Designing a nanobody against a Chitinophagaceae restriction endonuclease

The target is a restriction endonuclease from Chitinophagaceae, or possibly one domain of it: MAVSDKIQLKHPAGKNAPKISVKTYELFKTAITQILTQTPLITYSDLADKVSEYIRDNRSDFFGSVEWFTVTVKQHLESEGIIETIIENGRKMHKLV

The starting nanobody, numbered sequentially along its chain, is: QVQLQESGGGLVQAGGSLRLSCAASGNVADDYAMGWYRQAPGKEREFVASILRRGSTDYADSVKGRFTISRDNAKNTVYLQMNSLKPEDTAVYYCAVIDPVNLRSPSSVDYWGQGTQVTVSS

Structure prediction before any mutation:
């Protein structure tokens, strides 16, 4: 983390994505990947609920939109090939690659 | 395919209130936001408010404290309660389905409504 305290997020469709702090990125990446390890195939809504619980339980001092960071970091992880989205019974489902 | 139908626009005196509604037909993905943009004559379309599936909101500074966005996911409908209206709020208001990647950029909008006119007289 010594070179920069910000990371440029990516988007799986190449859209312009924001820069966020590396600290925030690592927090949400950790939450998302731990949840997906325990629940290998999940809807976005259930993932977002579980990330909210994770942040409440581990970083109750976090300030900012937990939902927005969840979705934007998830999109970045899709772009990196760490998460994939599949369609199951007409619904988007998310999993680790 | 998603289609958006706005309603609730009209003419109101400064200080008054209006409530806009936008019903979506079709399936709006649960990781997408819904929201509102507006365009005054001769100006660029600008962000007004957005709401994520689970209720997290964002507002442009010019409307914060006066406008409230809400959604009813069972009806695929988003609402904009506009209070303390000013002549500067006069614009066509567009409902939008928004990729959260950049909630404030029109380029993140996947589906636009037809727009509804709001006119605030002095």
């Amino acid at each position: 983390m010594a070179v920069s305290d910000k990371i440029q997020l990516k988007h799986p469709a190449g859209k312009n994505a924001p820069k966020i702090s590396v600290k925030t990125y690592e927090l949400f990446k950790t939450a998302i990947t731990q949840i997906l390890t325990q629940t290998p195939l999940i809807t976005y809504s259930d993932l977002a609920d579980k990330v909210s619980e994770y942040i409440r339980d581990n970083r109750s001092d976090f300030f900012g939109s937990v939902e927005w960071f969840t979705v934007t970091v998830k999109q970045h992880l899709e772009s990196e090939g760490i998460i994939e989205t599949i369609i199951e019974n007409g619904r988007k489902m998310h999993k680790l690659v | 395919q998603v289609q958006l139908q706005e309603s609730g626009g009209g003419l109101v005196q400064a200080g008054g209130s209006l409530r806009l509604s936008c019903a979506a037909s079709g399936n709006v993905a649960d990781d997408y936001a819904m929201g509102w943009y507006r365009q005054a004559p001769g100006k660029e379309r600008e962000f007004v408010a957005s709401i994520l599936r689970r209720g997290s909101t964002d507002y442009a500074d010019s409307v914060k404290g006066r406008f409230t966005i809400s959604r009813d996911n069972a009806k695929n409908t988003v609402y904009l309660q506009m209070n303390s209206l000013k002549p500067e709020d006069t614009a066509v208001y567009y409902c939008a389905v928004i990729d959260p990647v950049n909630l404030r950029s029109p380029s993140s909008v996947d589906y636009w409504g037809q727009g509804t006119q709001v006119t605030v007289s002095s």

The structures and binding effects that follow, however believable, are computed and have not been measured.

What happens if the nanobody takes Asp30Arg in CDR1 and Asp99Phe in CDR3? The candidate scores far below the start. Asp30 hydrogen-bonds to the target's Ser45 and pairs with its Arg91, while Asp99 hydrogen-bonds to the target's His11 and Gln75 and pairs with its Lys15. The new side chains cannot be placed reliably. Removing acids beside basic partners probably hurts, though the blame cannot be divided. The start remains the working design.

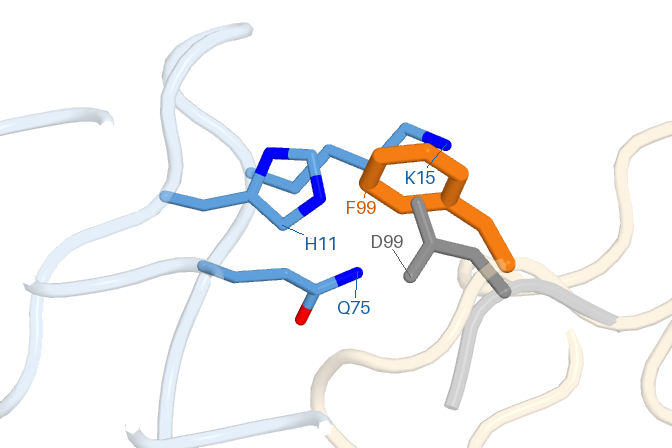
Asp99Phe is overlaid on the earlier pose, with the old side chain gray, the new one orange, and target residues His11, Lys15 and Gln75 blue. The close-ups each come from a single predicted structure, whose polar contacts are dashed; the text goes by what most predictions agree on, which may be fewer bonds.

How does Asp30Gly fare alongside Arg53Tyr in CDR2? Predicted affinity is lower. Glycine gives up the bonds to the target's Ser45 and Arg91. Tyr53 rests against Ser45 and keeps a backbone hydrogen bond to the target's Glu67, but the binder's Ser56 loses its hold on that glutamate. Either substitution could be responsible, and neither is kept.

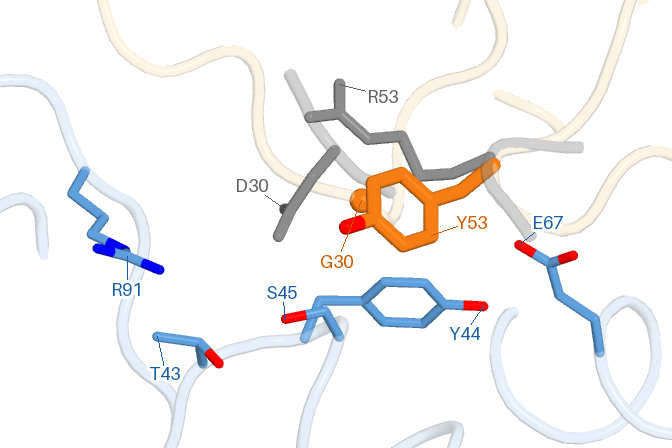
Asp30Gly and Arg53Tyr are shown with target residues Tyr44, Ser45, Glu67 and Arg91.

What about Asp31Asn in CDR1 with Asp99Tyr? This pair underperforms badly in silico and is dropped. Asp31 forms salt bridges with the target's Lys74 and Lys92, which asparagine, similar in shape but neutral, cannot do. Tyrosine likewise removes the charge facing the target's Lys15. Lost charge pairing is a plausible cause, although the candidate's pose is uncertain.

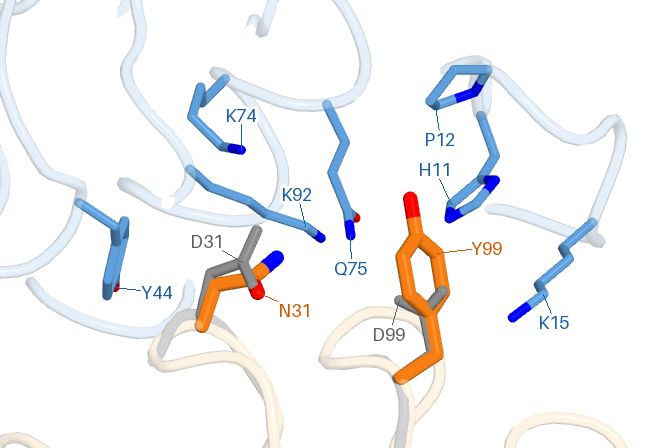
Asp31Asn and Asp99Tyr are overlaid on the earlier pose near target residues His11, Lys15, Lys74, Gln75 and Lys92.

What does Pro100Val do on its own in CDR3? The nanobody becomes less likely to bind, by the model. Pro100 lies against the target's Val71 and makes a backbone hydrogen bond to its Trp68, whereas valine gets no dependable placement. Both are hydrophobic, so proline's restraint on the loop may be what matters. Proline stays.

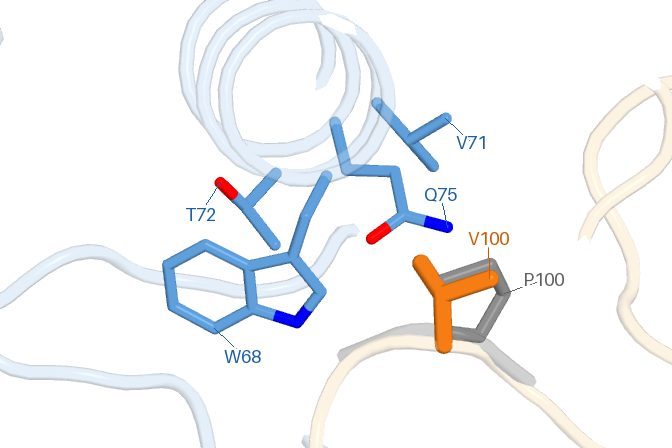
Pro100Val appears with target residues Trp68, Val71, Thr72 and Gln75.

And if CDR2 receives Leu52Phe and Gly55Tyr? The modelled interface improves greatly. Leu52 touches the target's Glu67 and Trp68, while Phe52 reaches its Tyr44 and Val71, a surface suited to an aromatic ring. Gly55 only grazes Glu67, and Tyr55 finds no consistent partner. Elsewhere, the binder's Arg53 and Arg54 lose backbone hydrogen bonds to Glu67, while its Asn27 and Arg53 gain bonds to the target backbone at Gly90 and Ser45. The contacts cannot assign the credit, and both substitutions enter the working design.

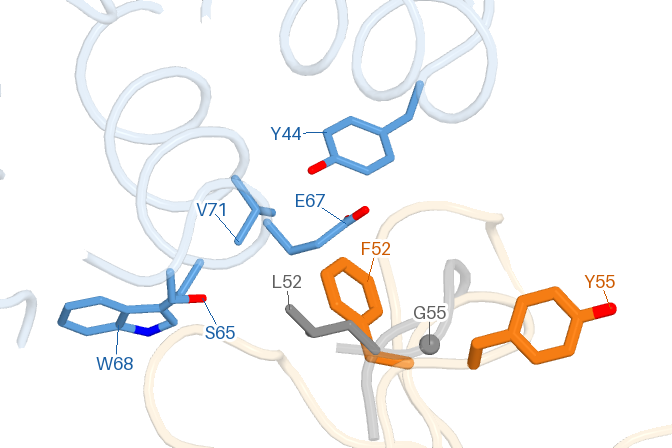
Leu52Phe and Gly55Tyr are shown with target residues Tyr44, Glu67, Trp68 and Val71.

How does this new working design respond to Asp30Arg alone? Predicted affinity is much lower, so aspartate stays. Asp30 sits against the target's Tyr44 and hydrogen-bonds to both the backbone and side chain of its Ser45. Arginine yields no trustworthy pose. A long, positive hydrogen-bond donor is presumably a poor substitute for a short, negative acceptor.

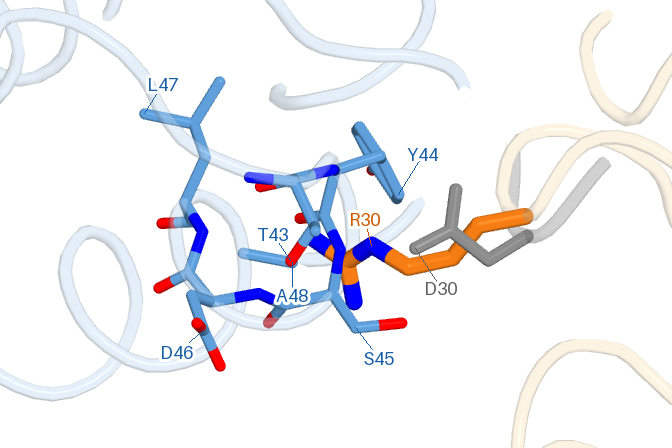
Asp30Arg is overlaid on the earlier pose beside target residues Thr43, Tyr44, Ser45 and Asp46.

What follows from Pro100Ala? The candidate scores far below the working design and is set aside. Alanine loses proline's contacts with the target's Trp68 and Val71 and merely brushes its His11 and Gln75. The binder's Asn27 also lets go of the target's Gly90. Taken with the valine result, this suggests that the proline ring supplies both fit and loop shape.

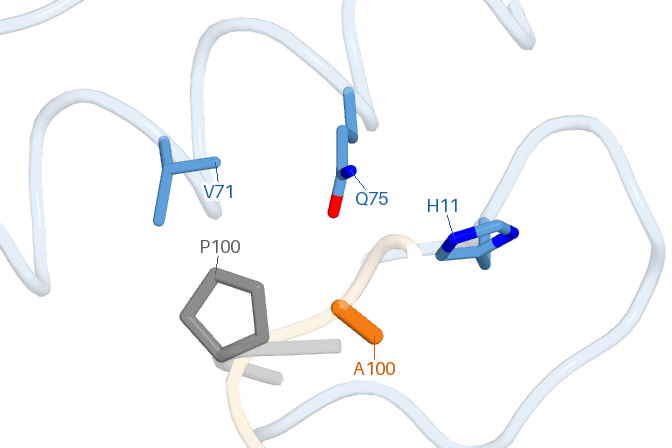
Pro100Ala appears with target residues His11, Val71 and Gln75.

What difference does one hydroxyl make, in Phe52Tyr? The modelled interface deteriorates sharply. Tyr52 keeps the contact with the target's Val71, adds one with its Glu67, and hydrogen-bonds to its Tyr44 where phenylalanine simply leans on it. These contacts do not explain the loss, though burying a polar group may cost more than the new bond repays. Phenylalanine is retained.

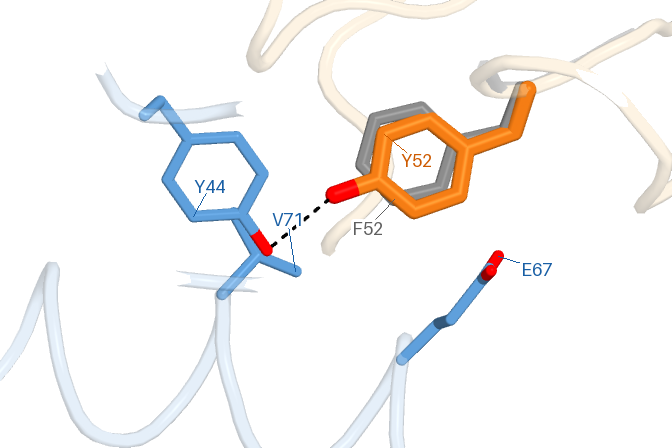
Phe52Tyr is shown with target residues Tyr44, Glu67 and Val71.

Where does Asp31Phe lead? By the model, this candidate is far less likely to bind, and it is discarded. The salt bridges to the target's Lys74 and Lys92 vanish, and Phe31 makes no lasting contact. The binder's Tyr32 now engages the target's Tyr44, Val71 and Lys74, but its Asp30 loses contact with Tyr44 and the Ser45 backbone. Aromatic packing apparently cannot replace an acid between these lysines.

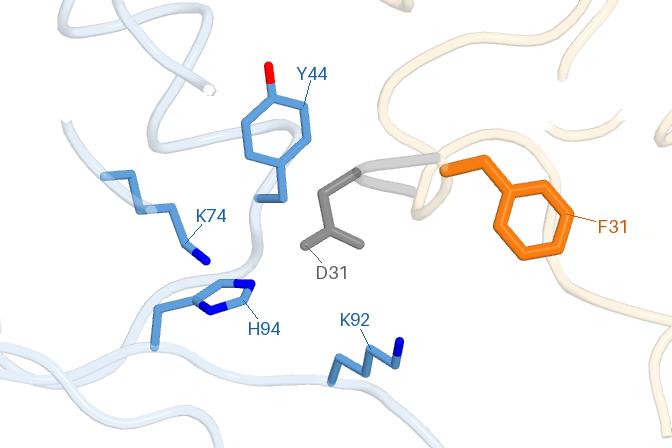
Asp31Phe appears with target residues Tyr44, Lys74, Lys92 and His94.

What if Arg53Trp is combined with the reversion Tyr55Gly? The pair underperforms heavily in silico. Arg53 forms salt bridges with the target's Asp49 and Glu67, whereas tryptophan offers contact with its Ser45 and a backbone bond to Glu67. Position 55 has little contact either way, but the binder's Phe52 shifts from the target's Tyr44 and Val71 to Glu67 and Trp68. Lost charge or a looser loop could each contribute, and neither substitution is adopted.

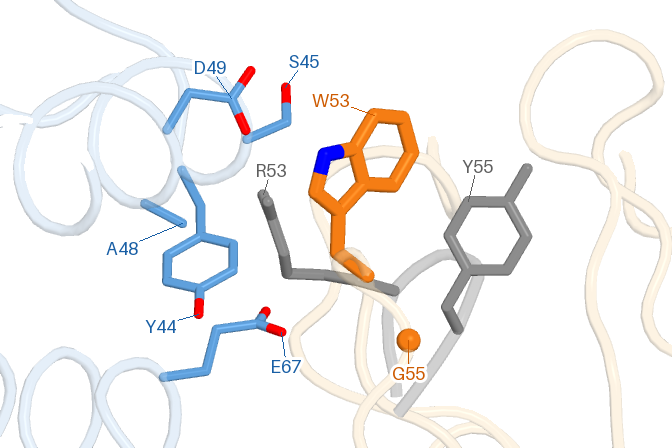
Arg53Trp and Tyr55Gly are shown with target residues Ser45, Ala48, Asp49 and Glu67.

How do Ala29Tyr in CDR1 and Val101Pro in CDR3 fare together? Predicted affinity is higher, and both join the working design. Tyr29 keeps alanine's contact with the target's Lys92 and extends to its Ile87. Val101 lies against the target's His11, Lys15 and Ala17, while Pro101 settles against its Pro18, Trp68 and Thr72. Broader nonpolar contact and a stiffer CDR3 are both reasonable explanations, and this candidate cannot separate them.

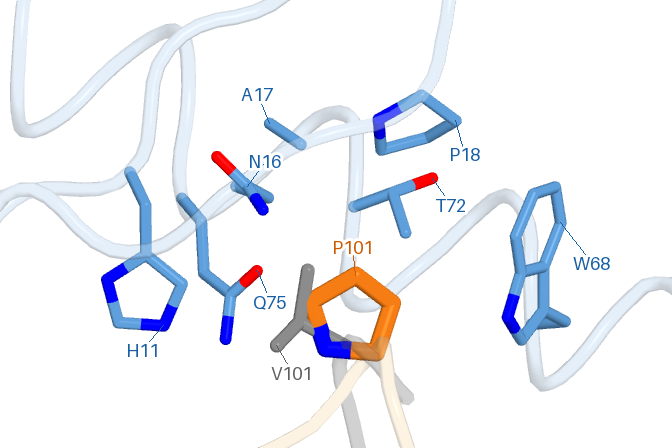
Val101Pro appears with target residues His11, Ala17, Pro18, Trp68 and Thr72.

What comes of pairing Asp30Arg with Asn102Arg in CDR3? The result scores far below the working design and is not kept. Asp30 is hydrogen-bonded to the target's Ser45, Asn102 has no regular partner, and neither arginine can be positioned with confidence. Asp30Arg has already been costly alone, so little can be concluded about position 102.

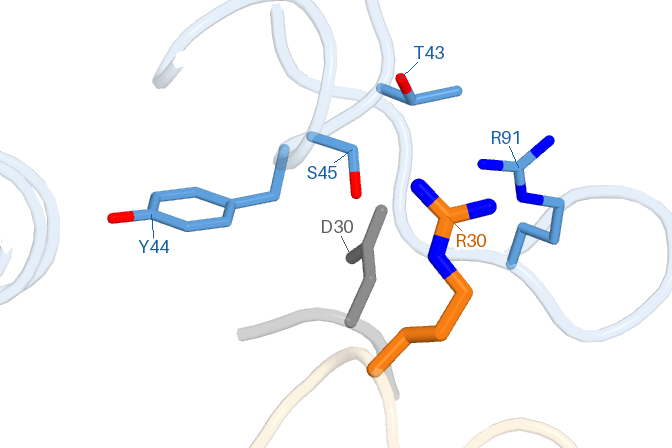
Asp30Arg is overlaid on the earlier pose with target residues Thr43, Tyr44, Ser45 and Arg91.

What is the effect of Tyr32Trp in CDR1? It outperforms the working design in silico and is carried forward. Either ring only skims the target's Lys92, so direct contact does not explain the gain. The larger ring may act through its neighbors: the binder's Asp31, Phe52 and Arg54 gain contacts with the target's Val71, Trp68 and Ala48, respectively, although its Arg53 loses those with the target's Tyr44 and Ser45.

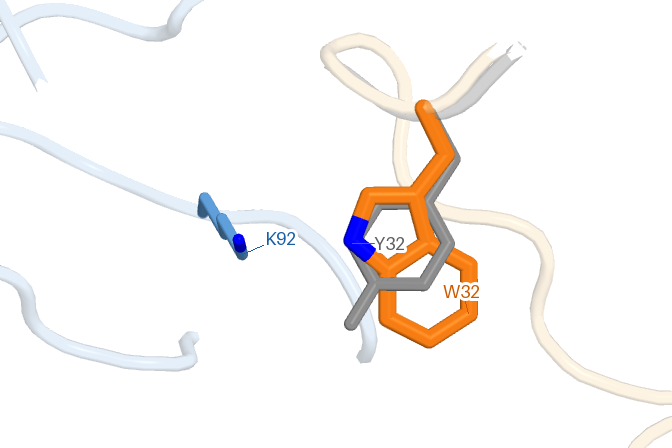
Tyr32Trp is shown beside target residue Lys92.

And Phe52Asn? Predicted affinity falls steeply, so phenylalanine stays. Phe52 now nestles against the target's Glu67, Trp68 and Val71, while the asparagine candidate has no reliable pose. A small polar amide probably cannot cover this largely hydrophobic patch.

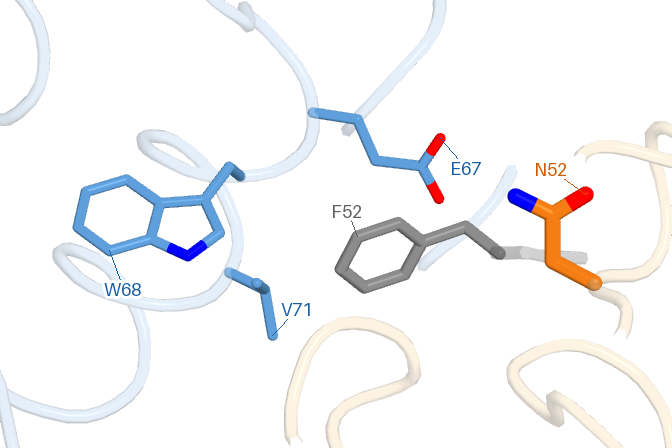
Phe52Asn appears with target residues Glu67, Trp68 and Val71.

What does Arg54Ser do in CDR2? The candidate scores about level with the working design, which is left unchanged. Arg54 touches the target's Ala48 and forms salt bridges with its Asp49 and Glu67, while serine simply hydrogen-bonds to Glu67. Perhaps these bridges repay little more than the cost of ordering and desolvating a long side chain.

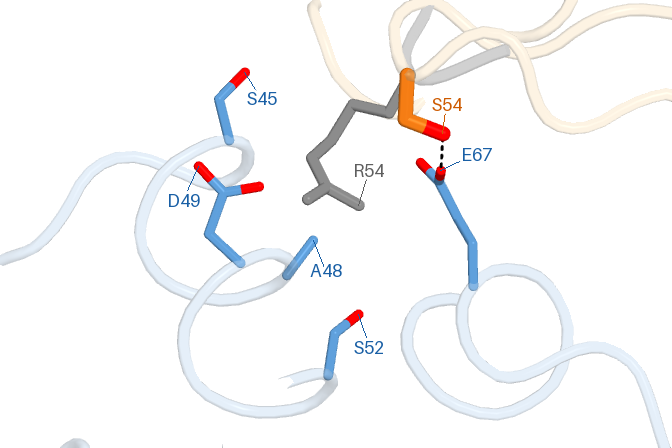
Arg54Ser is shown with target residues Ala48, Asp49 and Glu67.

How does Asp30Ile do together with Tyr55Leu? The modelled interface deteriorates severely, and the pair is rejected. Isoleucine's side chain cannot reproduce Asp30's bonds to the target's Ser45 and Arg91, while Tyr55 has only a glancing contact with the target's Glu67 to lose. The result fits the other replacements of Asp30, but the pose is uncertain and leucine may share the blame.

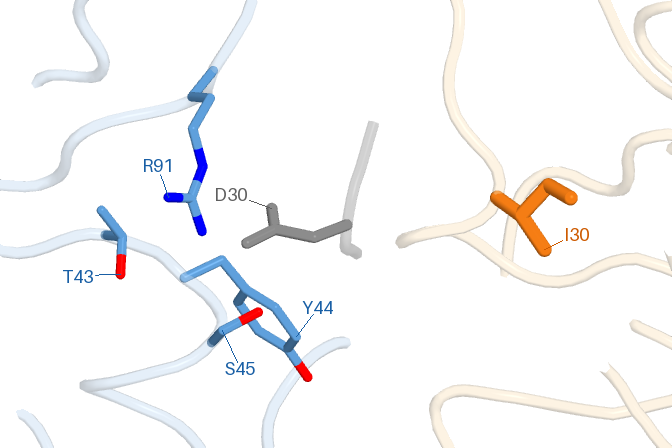
Asp30Ile is overlaid on the earlier pose near target residues Thr43, Tyr44, Ser45 and Arg91.

The best design overall carries Ala29Tyr, Tyr32Trp, Leu52Phe, Gly55Tyr and Val101Pro. It scores far above the start, and its interface is predicted with confidence. Its sequence is: QVQLQESGGGLVQAGGSLRLSCAASGNVYDDWAMGWYRQAPGKEREFVASIFRRYSTDYADSVKGRFTISRDNAKNTVYLQMNSLKPEDTAVYYCAVIDPPNLRSPSSVDYWGQGTQVTVSS

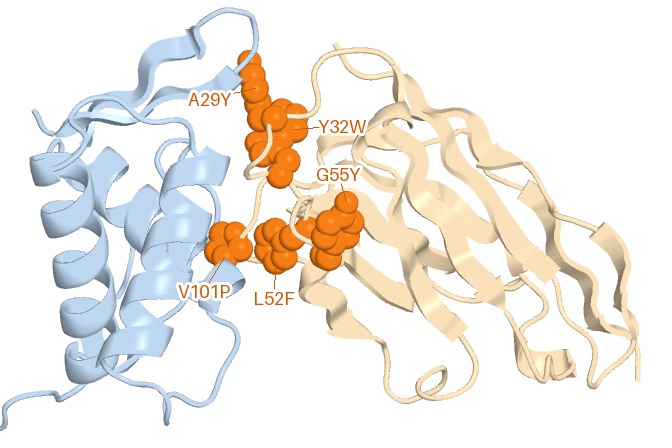
The whole final complex shows the target in pale blue and the binder in pale orange, with side chains that differ from the start as orange spheres.

So what does this target want from a binder? The predictions favor aspartate at binder position 30, facing the target's Ser45 and Arg91, and at 31, between its Lys74 and Lys92. They also support keeping Asp99 by the target's His11, Lys15 and Gln75, although it is never replaced alone. Around the target's Trp68 and Val71, they favor nonpolar rings: phenylalanine at binder position 52 and proline at 100. The binder's Tyr29 and Pro101 are favored as a pair, and Trp32 seems to help indirectly. Position 54 accepts serine about as well as arginine, while the separate worth of Arg53 and Tyr55 remains unsettled.

The predictions argue against neutralizing or reversing those acids, putting a polar group at 52, even a single hydroxyl, or replacing the proline at 100.